A patch of protein surface that mixes acidic side chains, arginines, histidines and small nonpolar groups poses a chemical problem: a binder must pay for the water it displaces while accommodating charges of both signs. The regulatory protein AsnC presents such a patch, built from helices and loops, and the binder here is an antibody Fv.

Target sequence: MDDLDVRLIDLFSTEPRIGVLEASRRLGVARGTVQARLDKLVERGVVTGWGPHLSPAALGYPVTAFLTLEIRQDAGTRPEDARAGGASGHDVVGEHLARIPEVLEAHTITGAGDLFARVVAGSNADLQRVIDRVLAHPAITRSSTVIALATQVGYRALPLVRAAAT

Starting heavy and light variable domains: VH: EVQLVESGGGLVQPGGSLRLSCAASGFTLSTGFMNWVRQAPGKGLEWVSWILFENGRKYYADSVKGRFTISRDNAKNSLSLQMNSLRDEDTAVYYCARESELDDGYFMDVWGQGTTVTVSS VL: DIQMTQSPSSVSASVGDRVTITCRASQGIKNFLAWYQQKPGKAPKFLIYAASNLHSGVPSRFSGSGSGTDFTLTISSLQPEDFATYYCLQMLQSPKTFGGGTKVEIK

Folding the sequences together gives this model.
Amino acid sequence: MDDLDVRLIDLFSTEPRIGVLEASRRLGVARGTVQARLDKLVERGVVTGWGPHLSPAALGYPVTAFLTLEIRQDAGTRPEDARAGGASGHDVVGEHLARIPEVLEAHTITGAGDLFARVVAGSNADLQRVIDRVLAHPAITRSSTVIALATQVGYRALPLVRAAAT
Amino acid sequence: EVQLVESGGGLVQPGGSLRLSCAASGFTLSTGFMNWVRQAPGKGLEWVSWILFENGRKYYADSVKGRFTISRDNAKNSLSLQMNSLRDEDTAVYYCARESELDDGYFMDVWGQGTTVTVSS
Amino acid sequence: DIQMTQSPSSVSASVGDRVTITCRASQGIKNFLAWYQQKPGKAPKFLIYAASNLHSGVPSRFSGSGSGTDFTLTISSLQPEDFATYYCLQMLQSPKTFGGGTKVEIK
Repeated sequence: MDDLDVRLIDLFSTEPRIGVLEASRRLGVARGTVQARLDKLVERGVVTGWGPHLSPAALGYPVTAFLTLEIRQDAGTRPEDARAGGASGHDVVGEHLARIPEVLEAHTITGAGDLFARVVAGSNADLQRVIDRVLAHPAITRSSTVIALATQVGYRALPLVRAAAT
Repeated sequence: EVQLVESGGGLVQPGGSLRLSCAASGFTLSTGFMNWVRQAPGKGLEWVSWILFENGRKYYADSVKGRFTISRDNAKNSLSLQMNSLRDEDTAVYYCARESELDDGYFMDVWGQGTTVTVSS
Repeated sequence: DIQMTQSPSSVSASVGDRVTITCRASQGIKNFLAWYQQKPGKAPKFLIYAASNLHSGVPSRFSGSGSGTDFTLTISSLQPEDFATYYCLQMLQSPKTFGGGTKVEIK
């Protein structure tokens, strides 16, 4: 990833509605060059989307919590499944979590627990509702919850763009 | 108005291929699960496949694994079902269906009218 | 896979009758069950989610009950427009599975 790619990503990150024509003027390159570079960034998986950034707090979800989930090992396990390594149990719970809008992300993890999820809620009282919905799946045996008191660093990827430049 | 419209059905010989499409209007396919469900003549409903639109994860019924491919096209606000190596038992009306995003709902709330696939010599 | 056994396969009833349809899951699905109505030549129409919650616009004569493995759809006073086939669907895990259907015929 070269300096032009870095400048292109910065421009479209700060002005996402900018057109290819105006971007080419700003960057001092041909329109075809801008389009080709954007296409390559998407093809290589560097750019994963073009949507607006959203604030859960502004949408009415100011409370953030992190859940660690333990899952019954025999949940959803089928020998004939196409998945490797006997991972059916956490895939079954992953399906359940994907249906809950307040679950912003969830991961299969190592160490203590089986899944780790970031959830949001409208209040501490509402957080109990969200947790109850998460735990509604019979494959989940235990959970622990940690409430975020303050966000010191939010999710971001833009600083990595400069670090990846050659 | 929220709608799903299937297309691409038709008559095909065993071993042939068809591509079904499902176009959404009145809402954007960007998140959530989309499903294909089929119904053979005079038979019940059979779930075929789902796709999770935000990340492209997929699941297939055993009866179609390896032969059918579900895919999304966010730019066209649509999903498709590529059906290869078709068999007589694949003859059915094929519906696409949206899963509800309601907080406590696990159900398919919007269905298309269906497209008919007939596999016959 | 979770199998859904639906009974009866058909029922003949008169307008005004109480009709009961049952669905049994091969393993516990808690309340992750939906009911659908389908009329000939039409797509299925959603009725009930989470085993017992009536969808907006569905007549109050429809009700659902049950949890775990045994579920019931009840039509308290059958109307002419209720002639249809009814399906249960488990939504707990993939593959998603429908019951075999119950055809309700009006005498």

All structures and outcomes below are computed predictions, not laboratory measurements. Residues are numbered sequentially along each chain, not by an antibody convention. Each round alters the incumbent, the best design so far.

Round 1 tests heavy F33E + E99T. Put simply, the pair is predicted to make the binder hold the target far less tightly. In the incumbent, heavy F33 in CDR-H1 rests against target E95, A98 and R99, while heavy E99 in CDR-H3 forms a salt bridge with that same arginine. The variant has no reliable binding geometry. Losing either the aromatic surface or the ion pair could be responsible, and both substitutions are discarded.

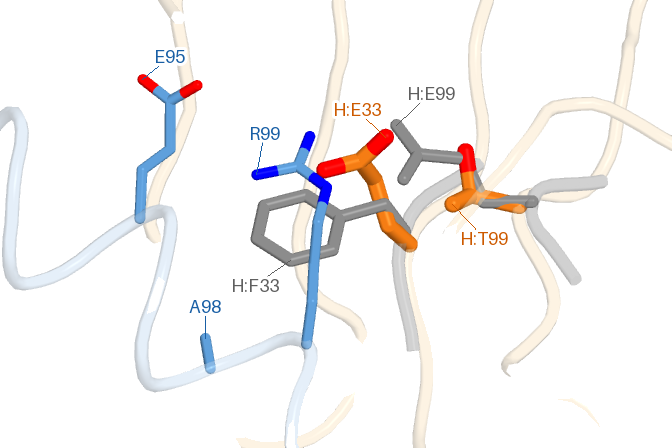
Heavy F33E + E99T is overlaid on the earlier pose near target E95, A98 and R99, with old side chains gray, new ones orange and target residues blue. Here and below, any dashes link polar atoms that lie close in one sampled model; some don't hold up in repeat predictions, and the text doesn't count them.

Round 2 tests light F32Y. Predicted affinity stands below that of the incumbent. The CDR-L1 phenylalanine only grazes target H96 and A136, yet the tyrosine variant cannot be placed with confidence. The added hydroxyl may be hard to accommodate there, and phenylalanine stays.

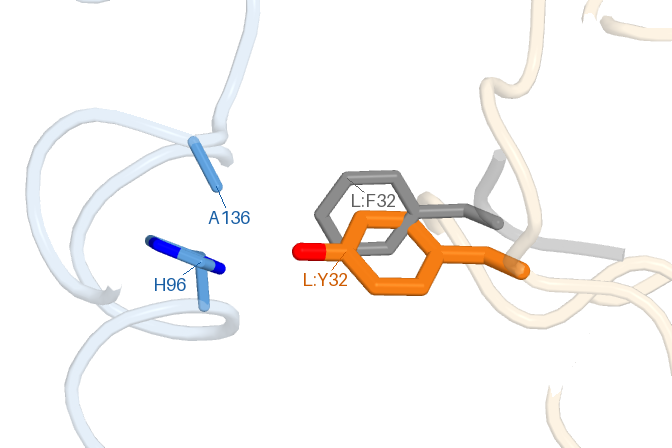
Light F32Y is shown with target H96 and A136.

Round 3 combines heavy D104G + light S94G, which appears highly detrimental to modelled binding. Heavy D104 in CDR-H3 brushes target R133, and light S94 in CDR-L3 hydrogen bonds to target E95 through both backbone and side chain. Glycine removes both side chains and may loosen the loops. No dependable pose emerges, this round cannot apportion the loss, and neither change is kept.

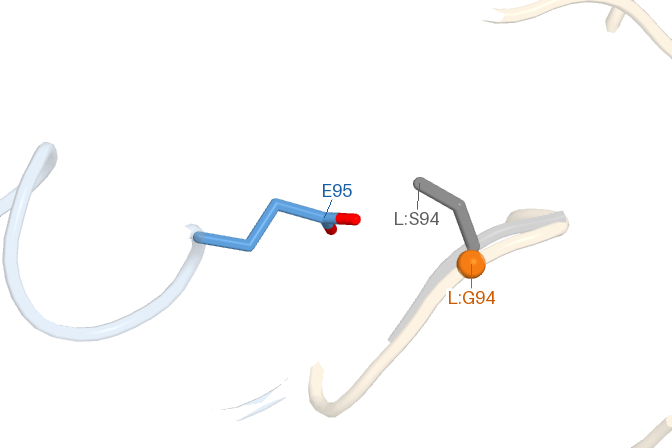
Light S94G is overlaid on the earlier pose beside target E95.

Round 4 tests heavy N55D. Versus the incumbent, this variant is predicted to be the stronger binder, and it takes over. Neither asparagine nor aspartate at this CDR-H2 position makes a lasting contact with the target, so the contacts do not explain the gain.

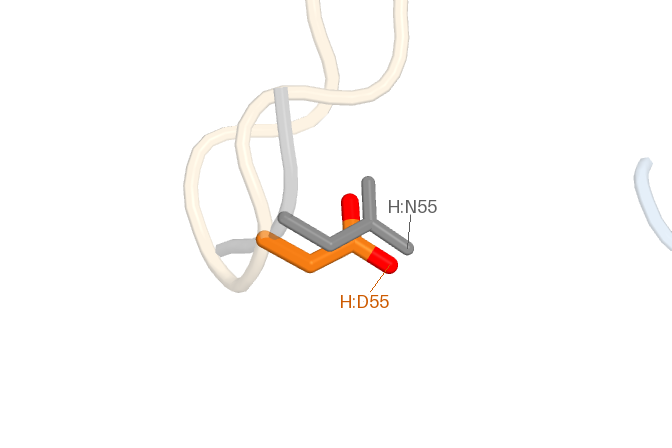
Heavy N55D is shown with no target residue near enough to draw.

Round 5 tests light S94G alone. The substitution is expected to make the binder stick far less tightly. The serine's hydrogen bond to target E95 has no counterpart in a variant that lacks a trustworthy pose. This substitution is thus damaging without any change at heavy D104, plausibly because a hydroxyl suits the target carboxylate. Serine is retained.

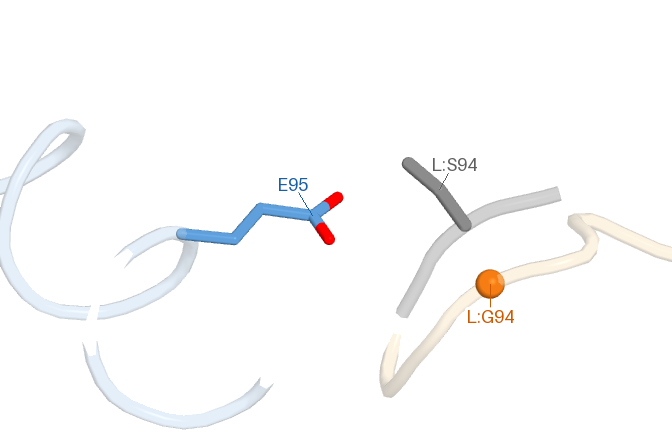
Light S94G is shown beside target E95.

Round 6 tests light F32V. Computed affinity falls below the incumbent's. Phenylalanine lightly touches target A136, whereas the shorter, branched valine makes no steady contact. Together with round 2, this suggests that the position prefers the reach of a ring without an added polar group. Phenylalanine again stays.

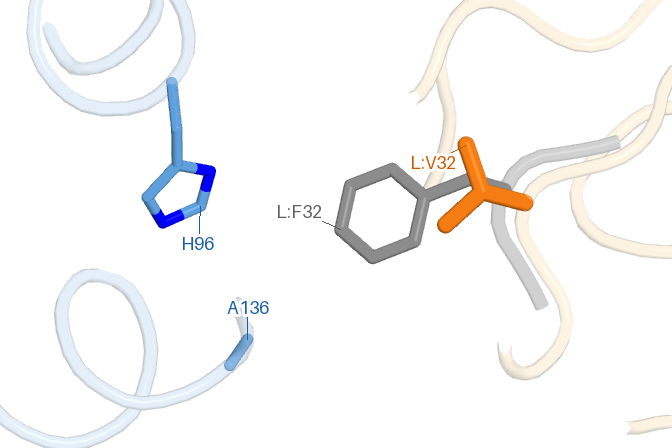
Light F32V is shown with target H96 and A136.

Round 7 introduces light S94L, which appears strongly detrimental to predicted binding. Leucine's side chain cannot replace the serine's hydrogen bond to target E95, and the variant has no well-defined placement. Since both removing the side chain and making it larger and nonpolar fare badly, a small donor seems to be what matters. Leucine is rejected.

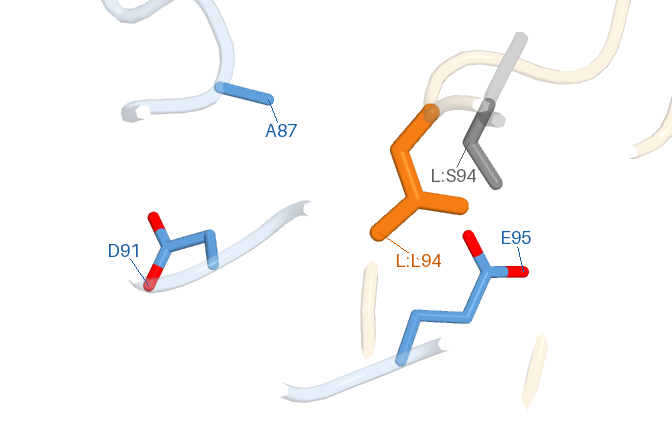
Light S94L is shown with target A87, D91 and E95.

Round 8 combines heavy Y106Q + light K30N. Against the incumbent, the variant is probably the stronger binder according to the prediction, and both substitutions carry forward. Heavy Y106 in CDR-H3 hydrogen bonds to target H96 and lies against target R99; glutamine keeps only the latter contact. In CDR-L1, light N30 preserves the lysine's hydrogen bond to the backbone of target A136.

Elsewhere, light F32 now settles against target H96 and A136, and light Q93 gains a hydrogen bond to target H137, while heavy F33 loses its contact with target E95. The smaller side chains may let the light chain seat more closely, although neither substitution can be credited alone.

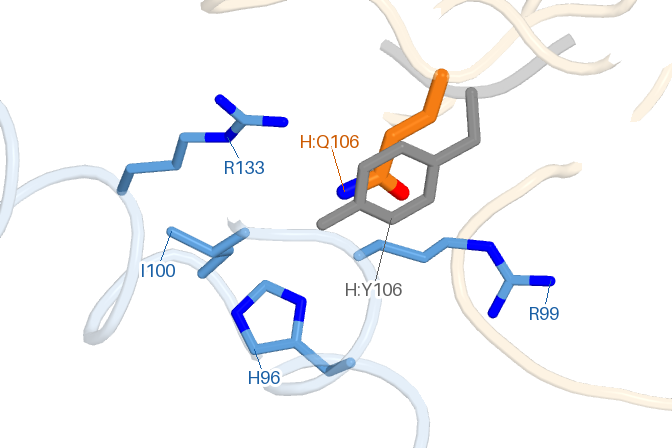
Heavy Y106Q is shown with target H96, R99, I100 and R133.

Round 9 tests heavy S100V. In plain terms, the binder is predicted to grip far less tightly. This CDR-H3 serine has no persistent target contact, and the valine variant yields no reliable pose. The contacts offer no explanation, though an effect on loop shape is possible. The incumbent stands.

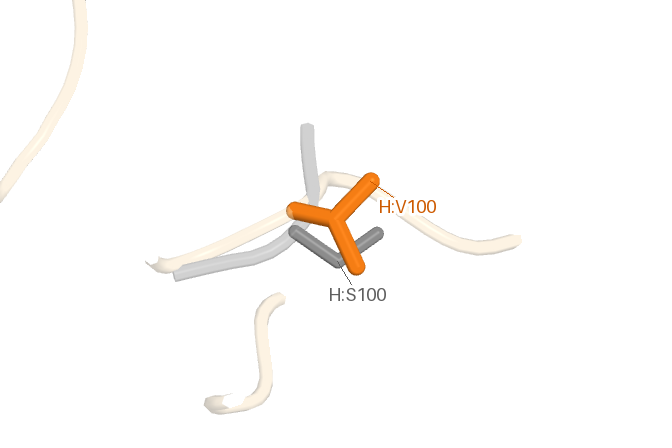
Heavy S100V is overlaid on the earlier pose, with no target residue near enough to draw.

Round 10 combines heavy E99D + light S94N. Modelled affinity stands far below that of the incumbent. Both changes look conservative, but aspartate shortens the side chain that pairs with target R99, and asparagine alters the size and geometry of the donor facing target E95. The variant cannot be positioned confidently and is dropped. Keeping charge and polarity is apparently insufficient at one or both positions.

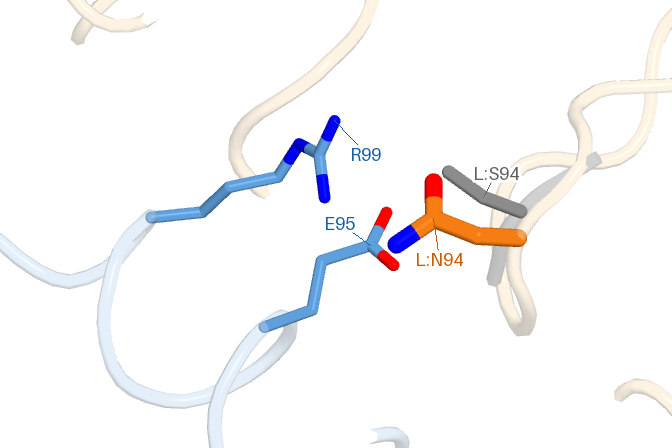
Light S94N is overlaid on the earlier pose near target E95 and R99.

Round 11 combines heavy G105Q + light K96L, which appears beneficial to computed binding and is adopted. Light K96 in CDR-L3 holds a positive charge near target R99; leucine removes that charge and just grazes the arginine. Heavy position 105 in CDR-H3 has no steady contact before or after. Nearby, heavy D104 gains salt bridges to target R129 and R133, while heavy D103 loses its backbone hydrogen bond to target R133. Relief of repulsion and a shift in CDR-H3 are both plausible causes, and the round does not separate them.

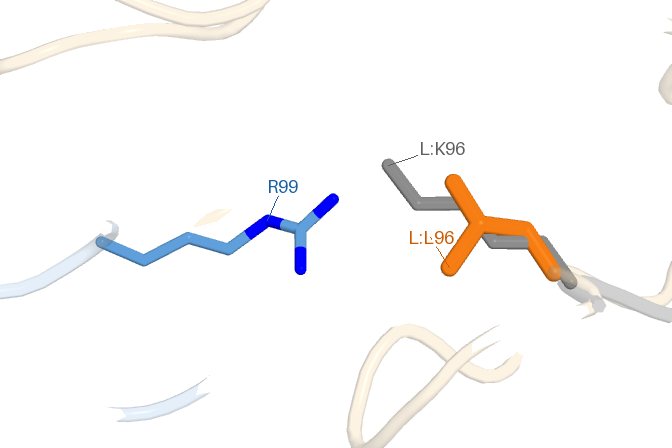
Light K96L is shown beside target R99.

Round 12 combines light N30I + H55Q. Versus the incumbent, the variant is expected to be much the weaker binder. Isoleucine lies against target A136 but gives up the asparagine's hydrogen bond to its backbone. Light position 55 in CDR-L2 makes no lasting contact with either side chain. The lost bond, which lysine also supplies, is the more visible suspect, but an indirect effect of light H55Q remains possible. Neither is kept.

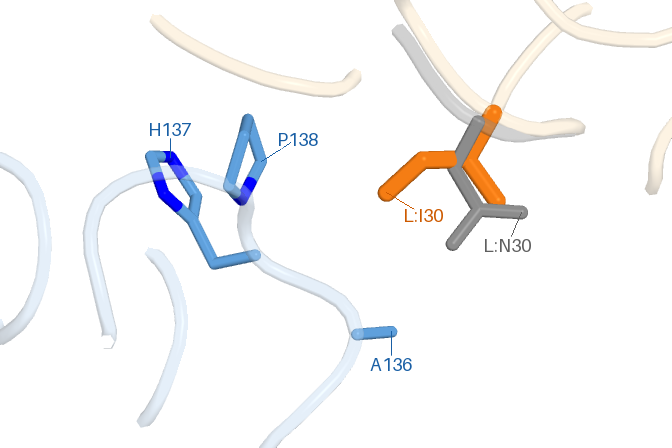
Light N30I is shown with target A136, H137 and P138.

Round 13 combines heavy S100V + D109A. Put simply, the pair is predicted to make the binder stick more tightly, and the variant becomes the incumbent. Neither CDR-H3 position steadily touches the target before or after. However, heavy E101 gains a salt bridge to target R133, and heavy Q106 gains a hydrogen bond to the backbone of target R99. Light D1, in the framework, also comes near the like-charged target D81.

The pair may reshape the loop that presents the contact residues. Because heavy S100V fares badly in round 9, its effect seems to depend on context, whether supplied by heavy D109A, the round 11 substitutions or both.

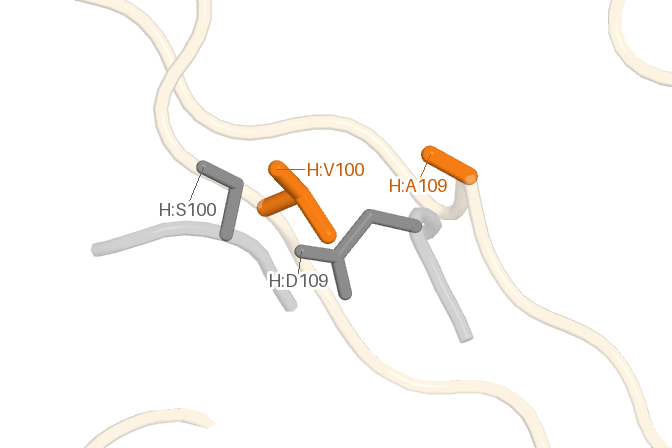
Heavy S100V + D109A is shown with no target residue near enough to draw.

Round 14 combines light Q93R + S94K. Predicted affinity lies far below the incumbent's. In CDR-L3, light Q93 rests on target V92 and hydrogen bonds to target H137, while light S94 bonds to target E95 through backbone and side chain. The variant has no credible pose and is discarded. A lysine facing glutamate might seem attractive, but these long cationic side chains probably cannot reproduce the existing fit.

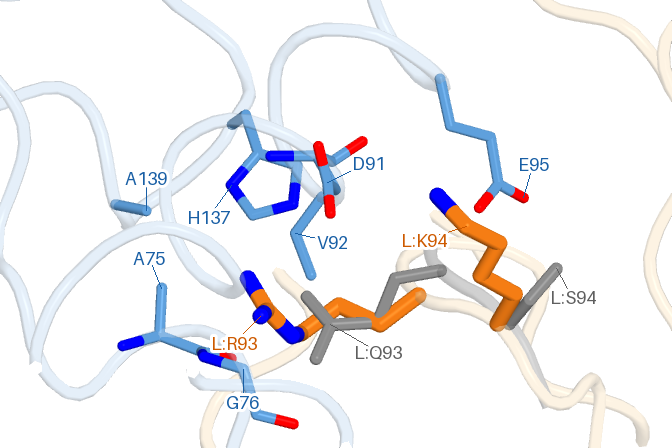
Light Q93R + S94K is overlaid on the earlier pose near target residues including V92, E95 and H137.

The best design is therefore that of round 13, with a confidently modelled interface and far better predicted binding than the start. It carries heavy N55D + S100V + G105Q + Y106Q + D109A and light K30N + K96L.

Final sequences: VH: EVQLVESGGGLVQPGGSLRLSCAASGFTLSTGFMNWVRQAPGKGLEWVSWILFEDGRKYYADSVKGRFTISRDNAKNSLSLQMNSLRDEDTAVYYCAREVELDDQQFMAVWGQGTTVTVSS VL: DIQMTQSPSSVSASVGDRVTITCRASQGINNFLAWYQQKPGKAPKFLIYAASNLHSGVPSRFSGSGSGTDFTLTISSLQPEDFATYYCLQMLQSPLTFGGGTKVEIK

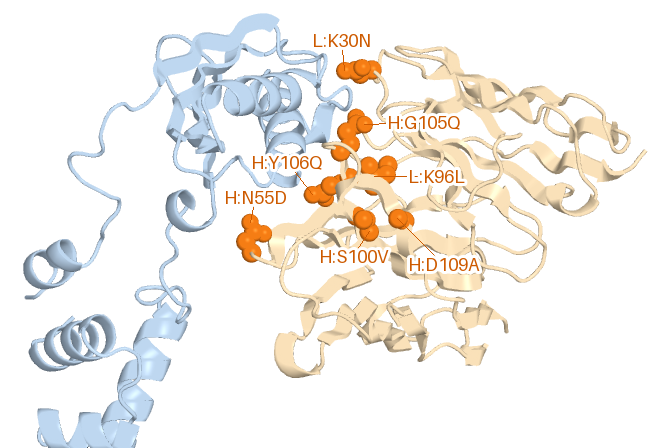
The final complex shows the target in pale blue and the binder in pale orange, with side chains that differ from the start as orange spheres.

The predictions favor a binder that meets the target's arginines with carboxylates: heavy E99 for target R99, heavy E101 for target R133, and heavy D104 for target R129 and R133. They favor a small hydroxyl at light 94 facing target E95, a hydrogen bond donor at light 30 for the backbone of target A136, and glutamines at light 93 and heavy 106 for target H137 and R99. Nonpolar surfaces complete the fit, with heavy F33 on target A98 and R99, heavy W50 on target E95, light F32 on target H96 and A136, and light L92 on target H137 and P138.

The predictions most directly discourage replacing light S94 or light F32. With less certainty, since the evidence comes from paired substitutions, they also discourage a positive charge at light 96, a nonpolar residue at light 30, and shortening or neutralizing heavy E99. CDR-H3 residues that never steadily touch the target also affect predicted binding, and are best judged in combination with their neighbors.